User: The target is the addiction module antidote protein from Pseudomonadota.

Target sequence: MSKNTAMLADFDPAEYLDTPEAIQAYLDEAVASGDAAFISQSLGVIARAKGMTELAEQTGLSREALYRTLSQKGNPNFKGFMAIISALGISLKLNVHA

Starting minibinder: SSKELFQTFVDLTNRSKKAKTLKEAEELEKKLEKLIKDLKAAGLRMAFVIAHSAYHDLANDKRFSKEIRAVFKSIADKAKAALN

A model of the two together, with the target as the first chain:
């Protein structure tokens, strides 16, 4: 019973983002952090939750390129960022404060 | 930073999935309890939702001993309490 001879799969937070509401909450917190590396990494988690194969098809990027670009070391250019969030169904709204 | 806190959560959870002894699980529980306080202070509430679900699953994974599963349940309960 307590012998674990089979390896458990590595923990992936994407497994727990299984509703639009959970994804929205996660995204809101990432954006609120103001940390570009965390935002990029968090988009990677959302992409895995929604499906990397579908994202690759919609963006025209390879799966490998998506994993690399959405890692904490990734730095997508603005055009790539916009393509990725659009394919993920994320709308960007910018507010101008008085 | 929020990136570092979330990465630490991911790392500690990976270590929990590999825990083989009660002592390892108890050491991880202490680290996770401190991390939960830091996550709460940083406003990273989604980490508590994920932690609760992940450790609830581990607490019901019979590949772990009953003693280790009880530690994981304690972690899940602490994550749930932090949401309030």
């Amino acid at each position: 019973m307590s012998k674990n001879t089979a390896m458990l799969a590595d923990f992936d937070p994407a497994e727990y983002l299984d509703t639009p509401e959970a994804i929205q909450a996660y995204l809101d917190e990432a954006v609120a952090s103001g940390d570009a590396a965390f935002i990029s990494q968090s988009l990677g988690v959302i992409a895995r939750a929604k499906g990397m194969t579908e994202l690759a098809e919609q963006t025209g990027l390879s799966r490998e390129a998506l994993y690399r670009t959405l890692s904490q070391k990734g730095n997508p250019n603005f055009k790539g960022f916009m393509a990725i969030i659009s394919a993920l169904g994320i709308s960007l709204k910018l507010n101008v404060h008085a | 930073s929020s990136k570092e806190l979330f990465q630490t959560f991911v790392d500690l959870t990976n270590r929990s999935k590999k825990a083989k002894t009660l002592k390892e699980a108890e050491e991880l529980e202490k680290k996770l309890e401190k991390l939960i306080k830091d996550l709460k202070a940083a406003g990273l509430r989604m980490a508590f939702v994920i932690a609760h679900s992940a450790y609830h699953d581990l607490a019901n994974d019979k590949r772990f001993s009953k003693e280790i599963r009880a530690v994981f349940k304690s972690i899940a309960d602490k994550a749930k309490a932090a949401l309030n």

Expert: Every structure and binding outcome here comes from computation, not from experiment.

User: What does p.Leu44Ala do to the binder?

Expert: Leu44 sits in a loop and rests against target Phe38. Shortening it is predicted to destabilize the complex. No reliable binding pose emerges, but alanine probably leaves the aromatic ring less covered.

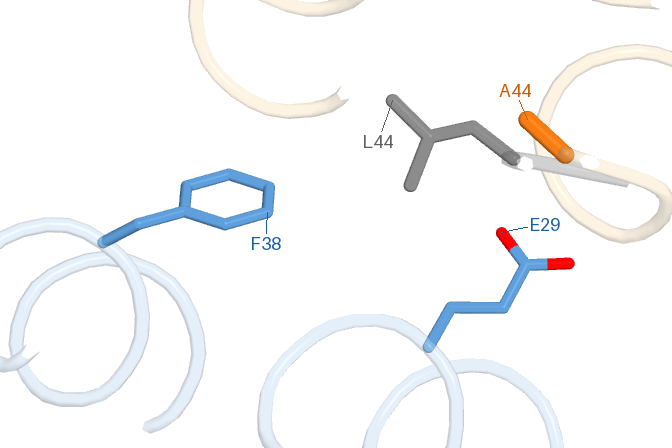
Binder mutation p.Leu44Ala, with the old side chain in gray, the new one in orange, and target Glu29 and Phe38 in blue. Dashes in these pictures mark polar contacts in a single prediction; the text follows the consensus of the predictions, so the two can differ.

User: How about p.Asn14Leu + p.Lys17Asn?

Expert: Both helix 1 residues touch target Phe11, and they hydrogen-bond to the target backbone, Asn14 at Phe11 and Lys17 at Ala9. Strong destabilization is predicted. The mutant cannot be placed with confidence; leucine's inability to form a side-chain hydrogen bond may contribute.

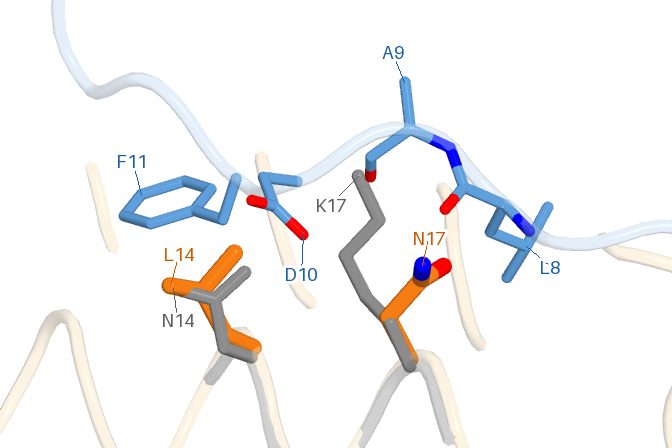
p.Asn14Leu + p.Lys17Asn overlaid on the reference pose, beside target Ala9, Asp10 and Phe11.

User: And p.Gly43Asn + p.Arg63Ser?

Expert: In the binder's loops, Gly43 grazes target Glu29 and Arg63 lies against target Leu8. The pair is predicted to destabilize the complex greatly. Without a dependable pose, the contacts offer no explanation.

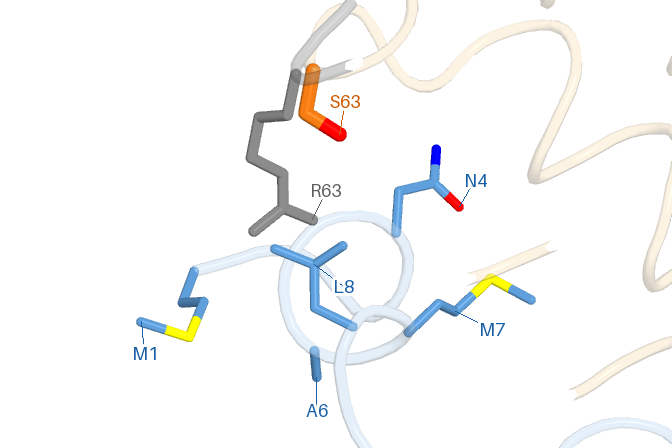
p.Arg63Ser near target Met7 and Leu8.

User: What about p.Ile50Tyr + p.Ala54Val + p.Leu58Phe + p.Asp61Met?

Expert: On helix 3, Ile50 and Ala54 meet target Phe11 and Tyr16, with Ile50 also reaching target Pro13. Binder Leu58 and Asp61 make no lasting contact. The predicted complex is far less stable, and its geometry is uncertain. Larger side chains may crowd this hydrophobic patch.

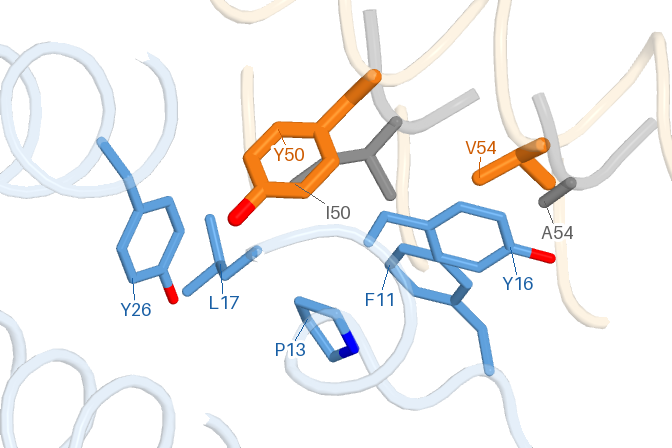
p.Ile50Tyr + p.Ala54Val with target Phe11, Pro13 and Tyr16.

User: What happens with p.Gln7Asp?

Expert: Gln7, on helix 1, hydrogen-bonds to target Gln41. This mutation is predicted to stabilize the complex, so the mutant becomes the reference, the best design so far, on which further mutations are made. Asp7 keeps the bond, perhaps with its charged carboxylate as a stronger acceptor.

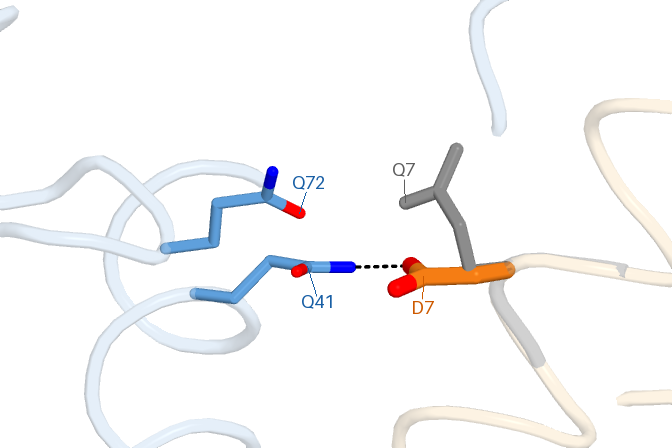
p.Gln7Asp with target Gln41 and Gln72.

User: And p.Met46Pro?

Expert: Met46, on helix 3, contacts target Ala22, Ala25, Tyr26 and Glu29, and its backbone hydrogen-bonds to that glutamate. Proline is predicted to destabilize the complex severely. No trustworthy pose results, plausibly because proline lacks both a backbone NH and methionine's reach.

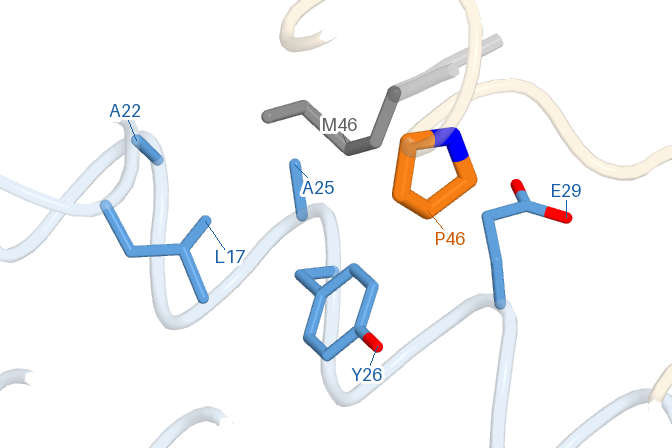
p.Met46Pro with target Ala22, Ala25, Tyr26 and Glu29.

User: How does p.Lys3Ser + p.Ser53Gly fare?

Expert: Lys3, on helix 1, touches target Ala37, Phe38 and Gln72, bonding to the last; Ser53, on helix 3, meets target Tyr16. Stabilization is predicted, making this the reference. Ser3 keeps those contacts and adds a hydrogen bond to target Gln41, while Gly53 only brushes Tyr16. Binder Ser2 gains a backbone bond to target Asp35, and Ile50 reaches target Leu17 and Tyr26. Smaller side chains may let the helices settle closer.

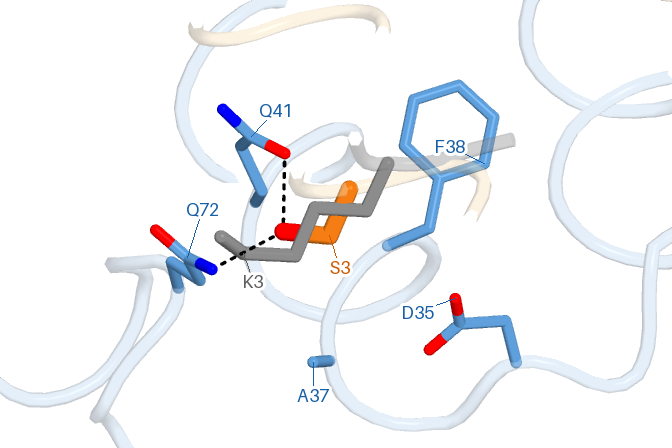
p.Lys3Ser with target Phe38, Gln41 and Gln72.

User: What of p.Ser2Ala + p.Ser3Lys + p.Met46Ala + p.Arg63Lys?

Expert: The first three make the contacts just described, while Arg63 now touches target Met7 and bonds to the backbone of target Lys3. The set is predicted to destabilize the complex. Bonds to target Lys3, Asp35 and Gln41 disappear, and Ala46 falls short of target Ala22, so several losses probably add up.

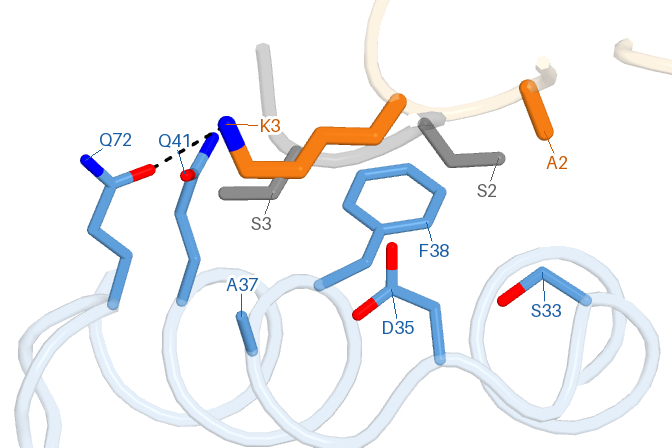
p.Ser2Ala + p.Ser3Lys with target Asp35, Phe38, Gln41 and Gln72.

User: And p.Ser3His + p.Glu4Ser + p.Lys18Asp + p.Ile50Trp?

Expert: Ser3 bonds to target Gln41 and Gln72, Glu4 and Lys18 skim the target, and Ile50 nestles among target Pro13, Tyr16, Leu17 and Tyr26. A large loss of stability is predicted. His3 trades the glutamine bonds for bonds to target Asp35, Trp50 loses Leu17, and binder Ala54 leaves Tyr16. The bulky rings may be shifting the interface.

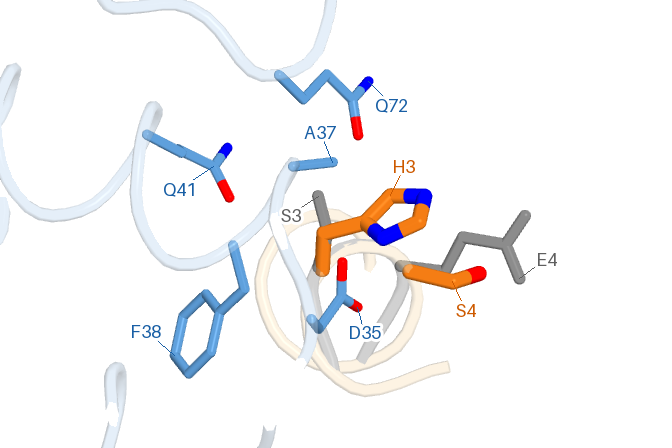
p.Ser3His + p.Glu4Ser with target Asp35, Gln41 and Gln72.

User: What does p.Asp7Val + p.Leu44Arg do?

Expert: Asp7 bonds to target Gln41, and Leu44 leans on target Phe38. Replacing both is predicted to destabilize the complex. Arg44 retains Phe38 and reaches target Glu29, and Val7 meets target Gln72. Gln41, however, loses its bonds to binder positions 3 and 7, a likely cost.

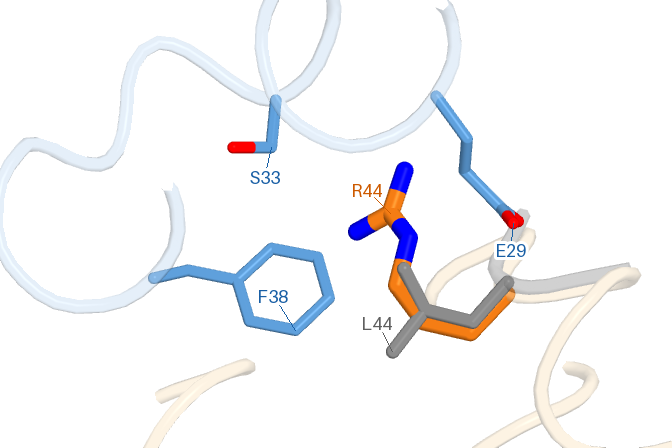
p.Leu44Arg with target Glu29 and Phe38.

User: And p.Ala54Arg?

Expert: Ala54 sits against target Phe11 and Tyr16. Arginine is predicted to be destabilizing. It touches both rings, but binder Lys17 leaves Phe11 while gaining a salt bridge to target Asp10, and Ile50 loses target Tyr26. The long side chain seems to disturb nearby packing.

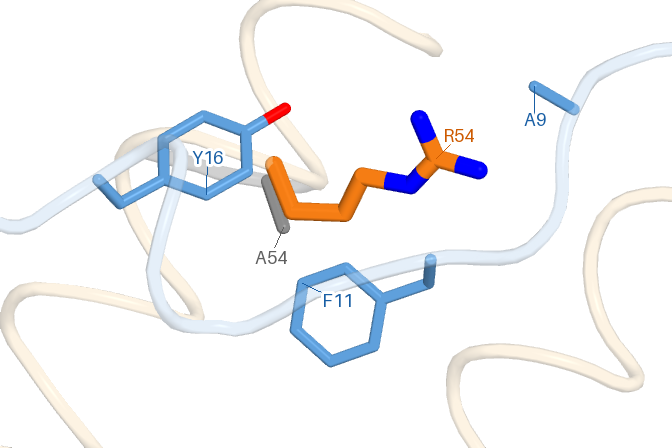
p.Ala54Arg with target Phe11 and Tyr16.

User: How about p.Ser1Asn + p.Ile50Val?

Expert: The terminal Ser1 grazes target Asp35, and Ile50 spans target Pro13, Tyr16, Leu17 and Tyr26. The prediction is marked destabilization. Asn1 stays peripheral, whereas Val50 gains target Phe11 but gives up Leu17 and Tyr26, suggesting that valine fills this site poorly.

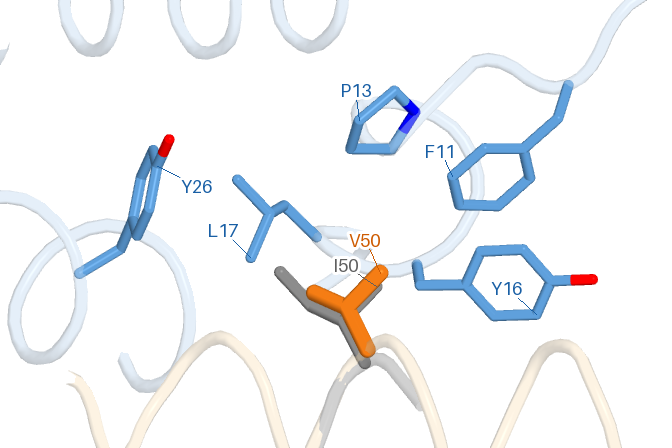
p.Ile50Val with target Phe11, Pro13, Tyr16, Leu17 and Tyr26.

User: What about p.Ser3Lys + p.Thr13Val + p.Met46Ala + p.Arg63Lys?

Expert: Thr13, on helix 1, touches target Phe11; the others engage target Gln41 and Gln72, the helix around Tyr26, and Met7, respectively. These mutations are predicted to destabilize the complex sharply. Val13 keeps its contact, but binder Lys3 bonds to neither glutamine, Ala46 covers less and Lys63 disengages. Those losses probably act together.

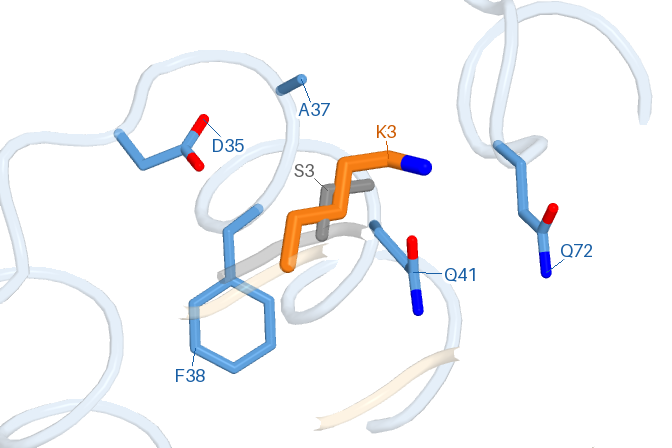
p.Ser3Lys with target Phe38, Gln41 and Gln72.

User: And p.Lys17Phe + p.Phe48Leu?

Expert: Lys17 bonds to the backbone of target Ala9 and lies along target Phe11; Phe48, on helix 3, has no persistent target partner. The pair is predicted to stabilize the complex and joins the reference. Phe17 forfeits the bond but keeps Phe11, and Leu48 stays off the interface. Aromatic packing may help, though neither mutation is tested alone.

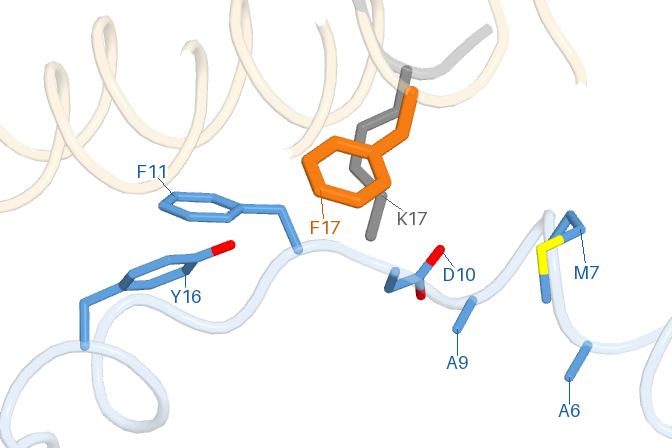
p.Lys17Phe with target Ala9 and Phe11.

User: What happens with p.Leu44Lys + p.Asp57Leu?

Expert: Leu44 covers target Phe38, and Asp57, on helix 3, hydrogen-bonds to target Tyr16. Predicted stability falls steeply. Lys44 leaves Phe38, and Leu57 touches Tyr16 without bonding, so the mutant likely pays for both a hydrophobic and a polar loss.

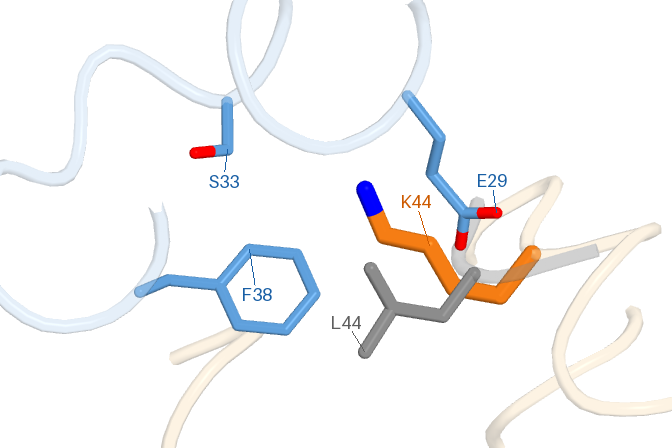
p.Leu44Lys with target Glu29, Ser33 and Phe38.

User: And p.Lys18Ala + p.Arg45Leu?

Expert: Lys18, on helix 1, now forms a salt bridge with target Asp10, and Arg45, on helix 3, bonds through its backbone to target Glu29. Predicted stability is essentially unchanged, and the reference stays. Leu45 preserves the backbone bond, while Ala18 loses a bridge that may matter little.

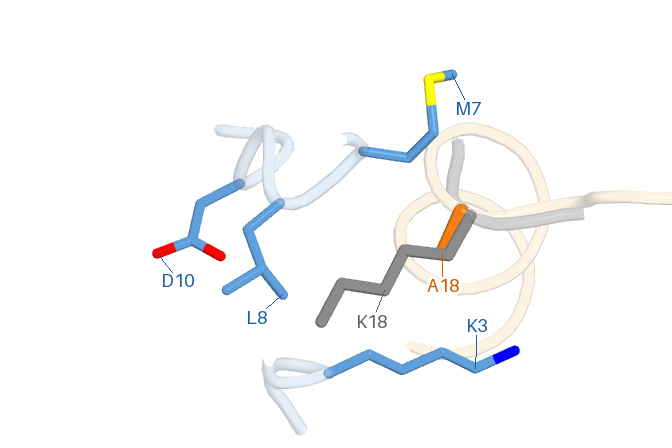
p.Lys18Ala with target Met7 and Asp10.

User: How does p.Phe6Met + p.Phe17Lys + p.Gly53Gln + p.Arg63Ile fare?

Expert: Phe6, on helix 1, contacts target Pro13, Tyr26 and Phe38. Phe17 meets target Phe11, while Gly53 and Arg63 brush target Tyr16 and Leu8. The combination is predicted to stabilize the complex and becomes the reference. Met6 and Ile63 make only light contact, but Lys17 regains its bond to target Ala9, Gln53 lies against Tyr16, and binder Ile50 recovers Tyr26 while losing target Phe11 and Leu17. The gain may reflect a better overall fit, with no single mutation isolated.

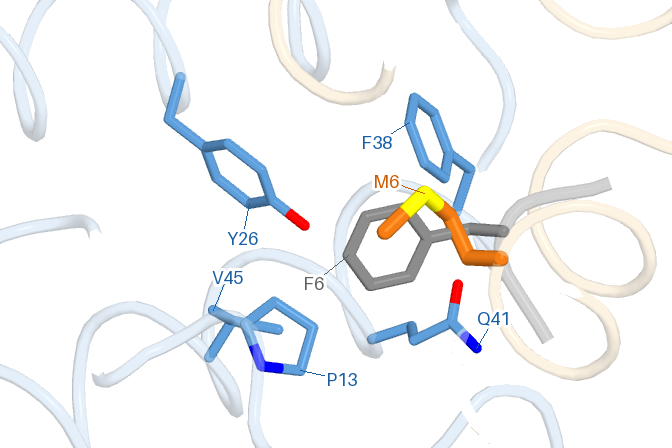
p.Phe6Met with target Pro13, Tyr26 and Phe38.

User: Which design is best overall?

Expert: That mutant, whose predicted complex is far more stable than the starting one and has a confidently modelled interface. It carries p.Lys3Ser + p.Phe6Met + p.Gln7Asp + p.Phe48Leu + p.Ser53Gln + p.Arg63Ile.

Its sequence: SSSELMDTFVDLTNRSKKAKTLKEAEELEKKLEKLIKDLKAAGLRMALVIAHQAYHDLANDKIFSKEIRAVFKSIADKAKAALN

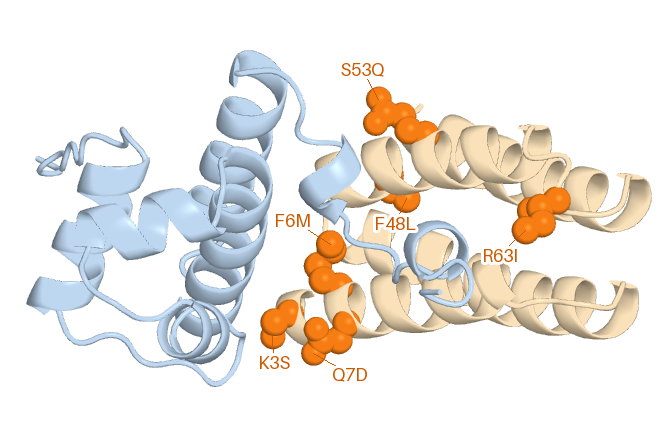
The whole final complex, with the target in pale blue, the binder in pale orange and side chains that differ from the start as orange spheres.

User: What does this target want from a binder?

Expert: The predictions favor short polar residues, Ser3 and Asp7, facing target Gln41 and Gln72. Binder Phe9, Val10, Thr13, Asn14 and Lys17 surround target Phe11, the last two also bonding to the target backbone. Well-sized hydrophobic residues are preferred nearby: Leu44 on target Phe38, Met46 along target Tyr26 with its backbone free to bond to target Glu29, and Ile50 and a small Ala54 against target Tyr16, which also hydrogen-bonds to binder Asp57.

Binder positions 17, 53 and 63 vary among the favored designs. The predictions argue against alanine at 44, proline at 46 and arginine at 54. Less directly, because the evidence comes from combined mutations, they discourage resizing Ile50, placing a bulky residue at 3 or a positive charge at 44, and making positions 7, 14 or 57 hydrophobic.